Binding a Bacteroidota host attachment protein with a minibinder

A surface that mixes hydrocarbon with negative charge poses a double problem: a partner must cover the nonpolar groups without stranding carboxylates away from water. This site on a Bacteroidota host attachment protein is such a surface, with a valine-rich strand beside a helix bearing aromatic rings and glutamates.

The target sequence: MKASIGVWIDKSQARIISPTEILDTIPSDIENRPRYEGEGKEYGRFGNQYMTLEKTKQHRLEHQEVQYLKRIFDVVKSFERIMIFGPAGIKNRLKQHLDGEHLTRGKVIDVVVAEKMTDNQLVAFVREYYAELDTK

The starting 84-residue minibinder: HFSPAELARGRRQFVEAKAIVDRVRARFRAEGTWSLSAVAREVKRQLRAAGIDPEELRDFLRDNRPPGATPLIIPILQQAASDD

All structures and binding effects here are computed predictions, not measurements. Each design applies swaps to the parent, the best binder so far. Residues cited with numbers above 84 are the target's, and the rest are the binder's.

1. The first design carries Thr70→Ser and Pro75→Thr, and its predicted binding is stronger than the starting binder's. Loop position 70 still grazes target Glu128, and position 75, in helix 4, still rests on Phe125. Nearby, binder Pro71 shifts from Glu128 toward Gln121 and Phe125, while Leu72 leaves Glu132. Removing a proline may let the helix settle differently, but neither swap is tested alone. Both are carried forward.

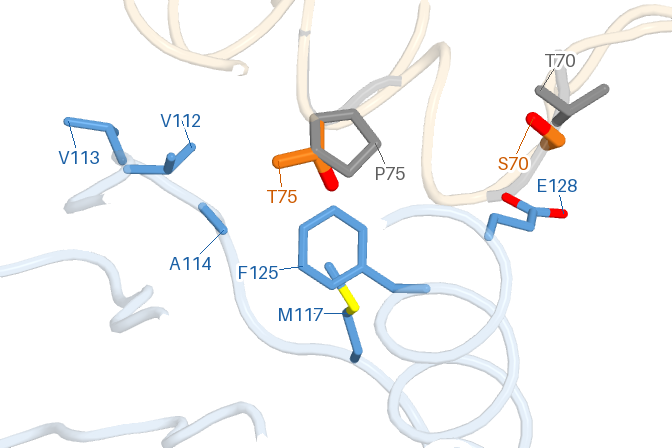
Pro75→Thr and Thr70→Ser near target Phe125 and Glu128, with old side chains gray, new ones orange and target residues blue. The close-ups each come from a single predicted structure, whose polar contacts are dashed; some don't hold up in repeat predictions, and the text doesn't count them.

2. Predicted verdict on Trp34→Lys: binding worsens. The tryptophan reaches from a binder loop across target Tyr129, Glu132 and Leu133, whereas lysine only brushes Leu133. A positive charge apparently cannot replace the broad ring, even beside a glutamate. The parent stands.

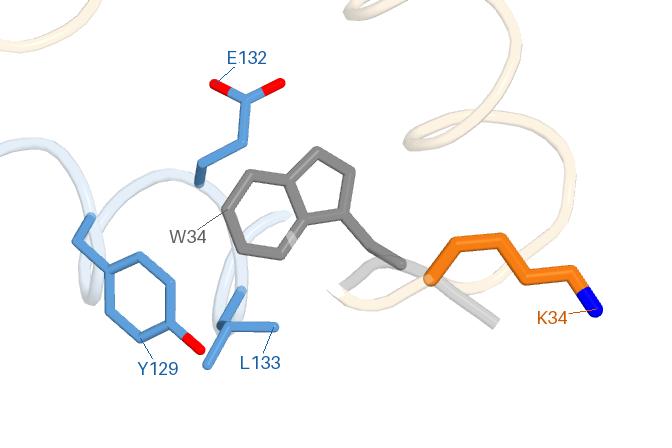
Trp34→Lys beside target Tyr129, Glu132 and Leu133.

3. If Thr75→Phe is introduced, binding is expected to weaken greatly. Threonine sits against target Phe125, but the new complex cannot be placed reliably, so its contacts are unknown. The ring may simply be too large for the space. Threonine stays.

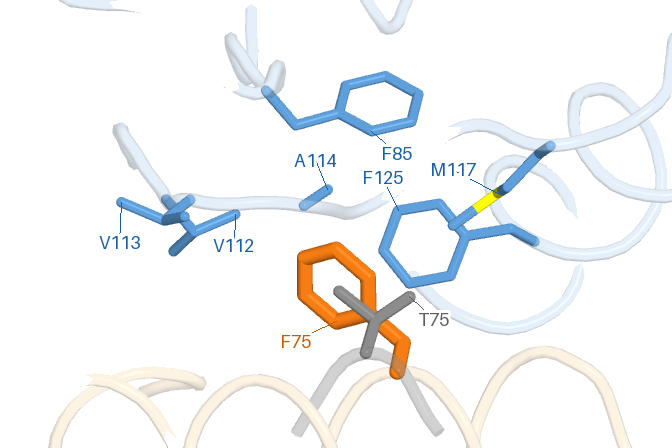
Thr75→Phe among target Val112, Ala114, Met117 and Phe125.

4. The design assessed here is Arg25→Val, and its computed binding is weaker than the parent's. Valine, on helix 1, still touches target Glu132 but cannot form arginine's salt bridge. The lost charge pairing is the likely cost, and the swap is dropped.

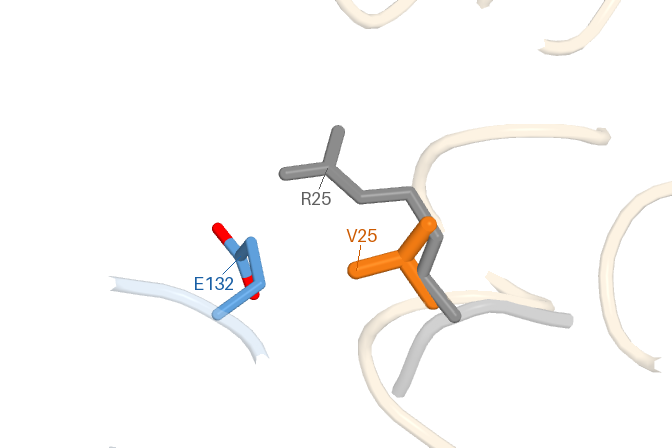
Arg25→Val opposite target Glu132.

5. For Pro71→Asp with Leu72→Ile, both in helix 4, the predicted verdict is much worse binding. Aspartate hardly reaches target Gln121 and Phe125, which proline covers. Isoleucine adds contact with Tyr129 but lacks leucine's backbone hydrogen bond to Glu128, and binder Leu36, Arg62 and Gln78 also lose contacts. A carboxylate near an acidic helix could be responsible, as could the altered branching at 72. Neither swap is kept.

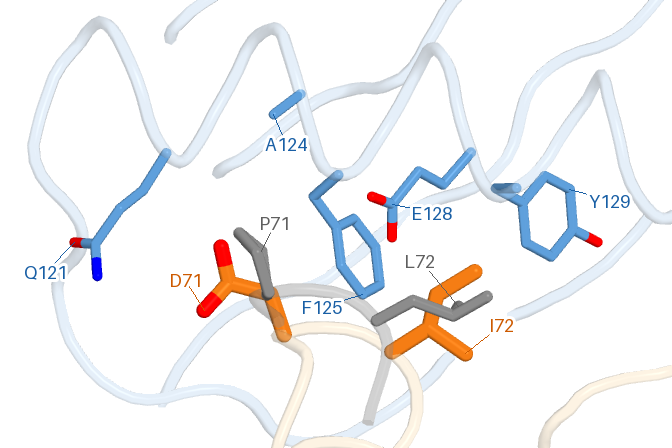
Pro71→Asp and Leu72→Ile along target Gln121, Phe125, Glu128 and Tyr129.

6. If Ser35→Ile is made, modelled binding stays about the same. This loop serine skims target Asp110, and isoleucine skims Ile109 as well. The added hydrocarbon seems to bury too little to matter, and the parent is unchanged.

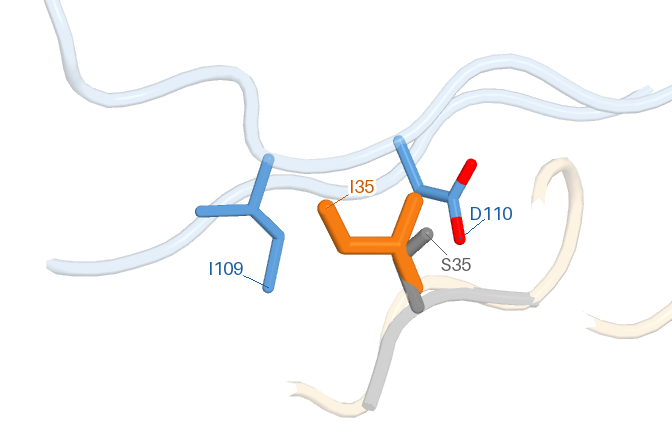
Ser35→Ile near target Ile109 and Asp110.

7. Here the swap is Ser37→Thr, in helix 2, and predicted binding is stronger than the parent's. Threonine keeps the side-chain hydrogen bond to target Asp110 but loses the backbone bond to it and the bond to Val111's backbone. Binder Gln79 also loses its packing against Val113. These contacts do not explain the gain. The design becomes the parent.

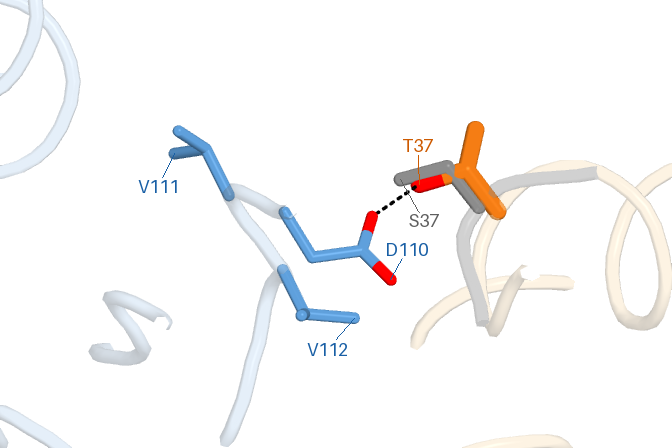
Ser37→Thr beside target Asp110, Val111 and Val112.

8. Computed verdict on Gln78→Tyr with Ser82→Trp: binding worsens sharply. Tyrosine, in helix 4, still lies against target Glu115 but loses glutamine's hydrogen bond to its backbone. Tryptophan, in the terminal loop, meets only Val113, as serine does. The lost bond or the added bulk may be to blame, and both swaps are discarded.

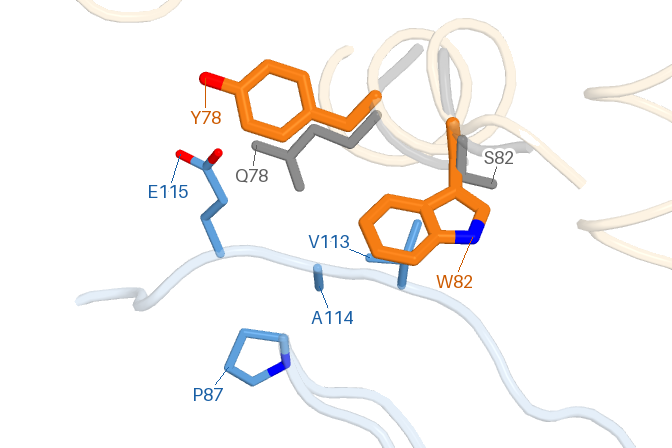
Gln78→Tyr and Ser82→Trp near target Val113 and Glu115.

9. If Leu72→Gln and Ser82→Gly enter together, binding is predicted to fall steeply. In the parent, Leu72 lies across target Phe125, Glu128 and Glu132, and Ser82 touches Val113. No dependable arrangement emerges for the new complex, so a polar amide facing Phe125 and a looser tail are only possible causes. The parent remains.

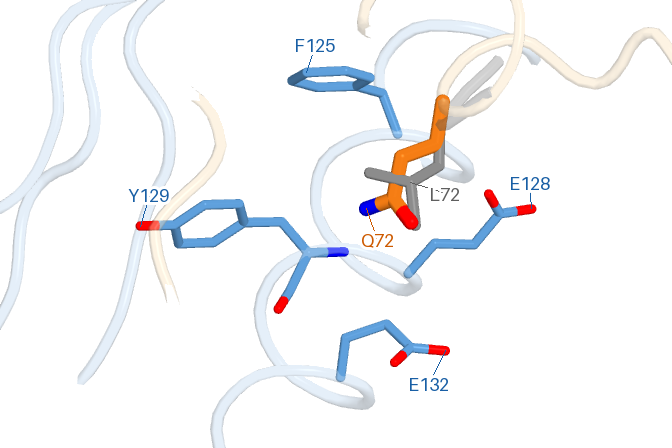
Leu72→Gln facing target Phe125, Glu128, Tyr129 and Glu132.

10. This design carries Trp34→His, and its modelled binding is far weaker than the parent's. Histidine retains target Leu133 but gives up Tyr129 and Glu132, including a hydrogen bond to the latter. Binder Arg25 and Leu72 also lose contacts on the target helix, although Thr37 and Gln79 gain some on the strand. As with lysine, the replacement probably covers too little surface. Tryptophan stays.

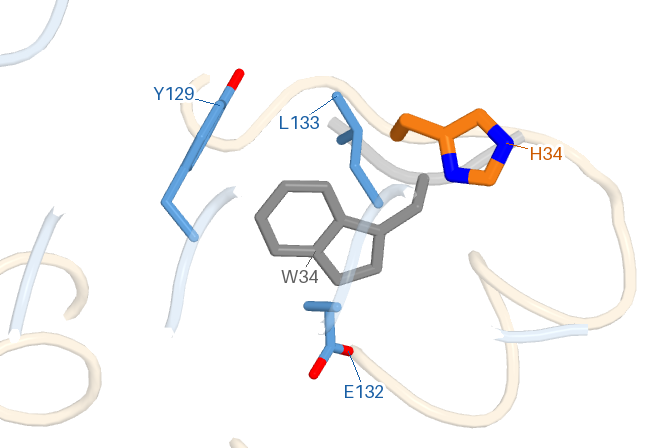
Trp34→His beside target Tyr129, Glu132 and Leu133.

11. For Thr37→Ser with Thr75→Val, the predicted verdict is improved binding. Serine regains its backbone hydrogen bond to target Asp110, and valine reaches Ala114 as well as Phe125, though binder Trp34 loses its hydrogen bond to Glu132. Since position 37 reverts, only Val75 separates this design from the lower-ranked design 1. That points to the valine, whose methyl likely suits these nonpolar neighbors better than threonine's hydroxyl. Both swaps are carried forward.

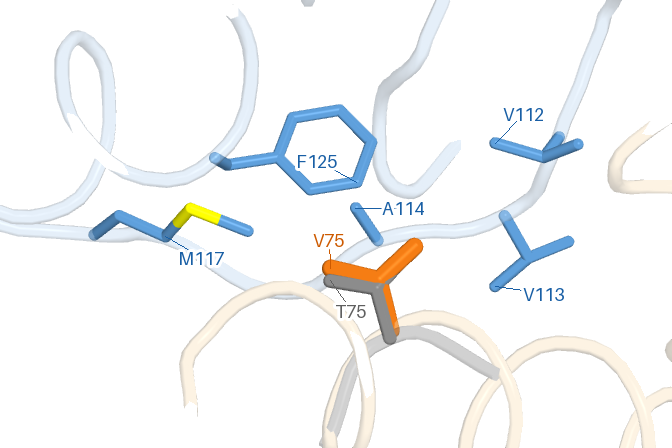
Thr75→Val among target Ala114, Met117 and Phe125.

12. If Arg29→Lys is introduced into helix 1, binding is expected to hold roughly steady. Lysine loses the salt bridge to target Glu132, yet touches both Glu132 and Thr135 and hydrogen-bonds to the threonine. One polar interaction may offset the other. The parent keeps arginine.

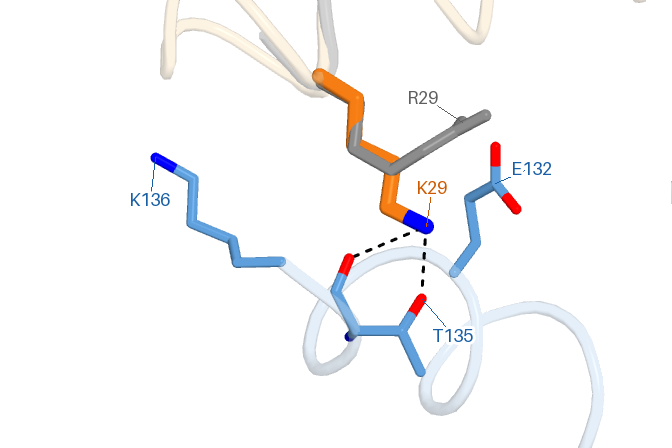
Arg29→Lys near target Glu132, Thr135 and Lys136.

13. The swap assessed here is Ser35→Thr, and predicted binding is stronger than the parent's. Both residues make only glancing contact with target Ile109 and Asp110, so the interface offers no clear reason. Thr35 joins the parent.

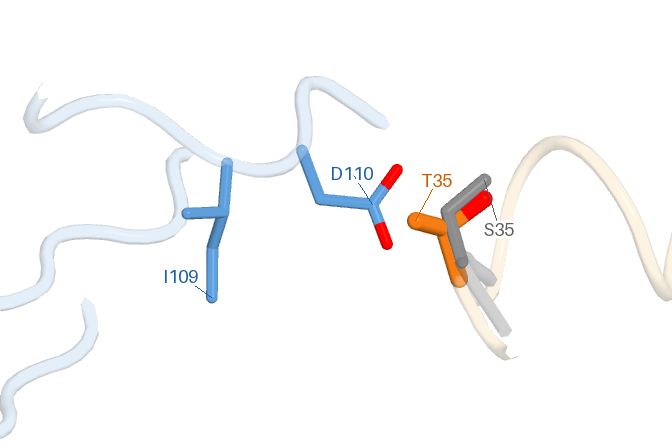
Ser35→Thr near target Ile109 and Asp110.

14. Modelled verdict on Arg62→Tyr with Leu72→Phe: binding worsens greatly. Arginine, on helix 3, forms a salt bridge with target Glu115, whereas tyrosine finds no lasting partner. Phenylalanine adds Tyr129 to leucine's contacts but loses the backbone hydrogen bond to Glu128. Binder Arg25 gains a salt bridge to Glu128, while Arg29 loses its packing against Glu132. The missing ion pair at 62 and crowding at 72 are both plausible causes. Neither swap is kept.

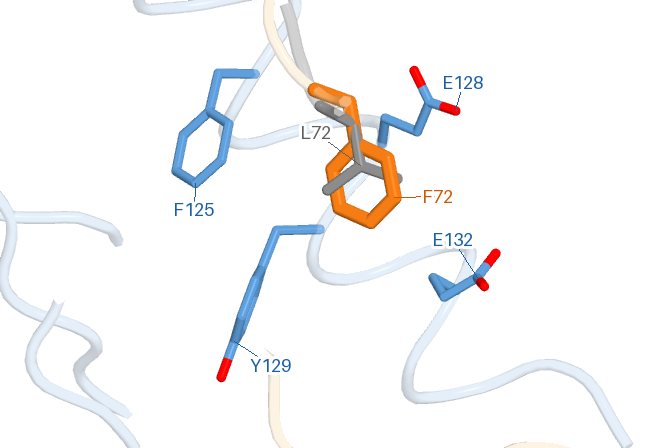
Leu72→Phe facing target Phe125, Glu128, Tyr129 and Glu132.

15. If Leu72→Ile is combined with Gln79→Arg, predicted binding becomes much weaker. Isoleucine keeps the backbone bond to target Glu128 this time but misses Glu132. Arginine, also in helix 4, leans on Val113, giving up glutamine's hydrogen bond to that backbone and its contact with Val112. Binder Leu36 and Ser37 lose their backbone bonds to Asp110, suggesting a disturbed fit along the strand that either swap could cause. The parent stands.

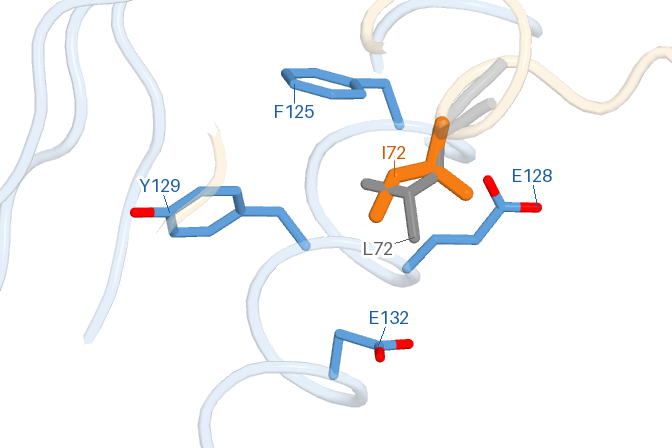
Leu72→Ile facing target Phe125, Glu128, Tyr129 and Glu132.

16. This design pairs Arg29→Gln with Leu36→Ser, and its computed binding is far weaker than the parent's. Glutamine trades the salt bridge with target Glu132 for a hydrogen bond to its backbone and leaves Thr135. Serine, in helix 2, keeps the backbone bond to Asp110 but loses leucine's hold on Val112, Phe125 and Tyr129. Binder Gln79 also loses its bond to Val113. Uncovering the nonpolar patch is probably costly, though the two effects cannot be separated. Both swaps are dropped.

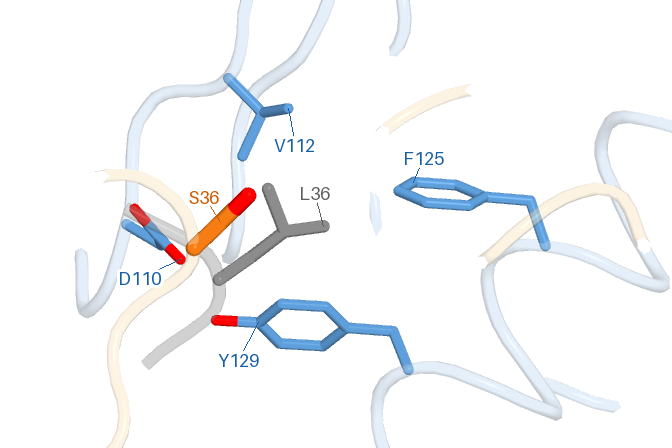
Leu36→Ser among target Asp110, Val112, Phe125 and Tyr129.

The best binder overall is design 13, which is predicted to bind far better than the start and has a confidently modelled interface. Its net swaps are Ser35→Thr, Thr70→Ser and Pro75→Val.

Its sequence: HFSPAELARGRRQFVEAKAIVDRVRARFRAEGTWTLSAVAREVKRQLRAAGIDPEELRDFLRDNRPPGASPLIIVILQQAASDD

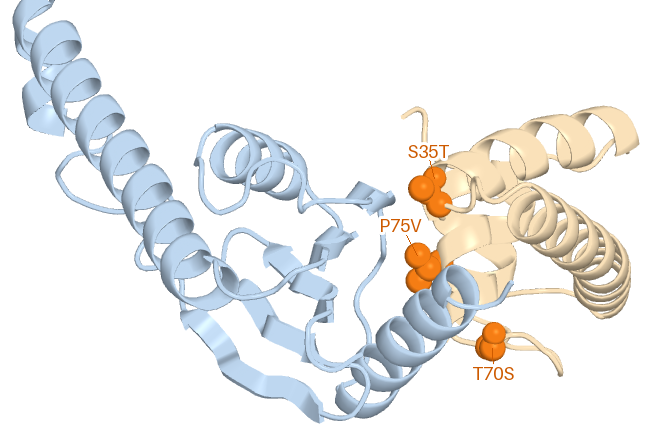
The whole final complex, with the target pale blue, the binder pale orange and the side chains that differ from the start as orange spheres.

The predictions favor a closely fitted nonpolar center. Binder Leu36, Pro71, Leu72 and Val75 gather around target Phe125, and Trp34 spreads its large ring over Tyr129, Glu132 and Leu133. Position 75 does best with a small hydrophobic side chain, which in the final model also reaches Ala114 and Met117.

Around this center, the predictions favor positive charges facing the target's glutamates: Arg25 and Arg29 at Glu132, with lysine tolerated at 29, and Arg62 at Glu115. Along the strand and its adjoining loop, they favor a small hydroxyl residue at 37 for Asp110 and glutamines at 78 and 79 for the target backbone. Threonine is preferred at 35, for reasons that remain unclear.

The swaps to avoid are those that shrink Trp34, remove the charge at 25 or put a bulky ring at 75. Replacing Leu36, Arg62, Pro71, Leu72, Gln78, Gln79 or Ser82 also looks risky, although that evidence comes only from paired swaps.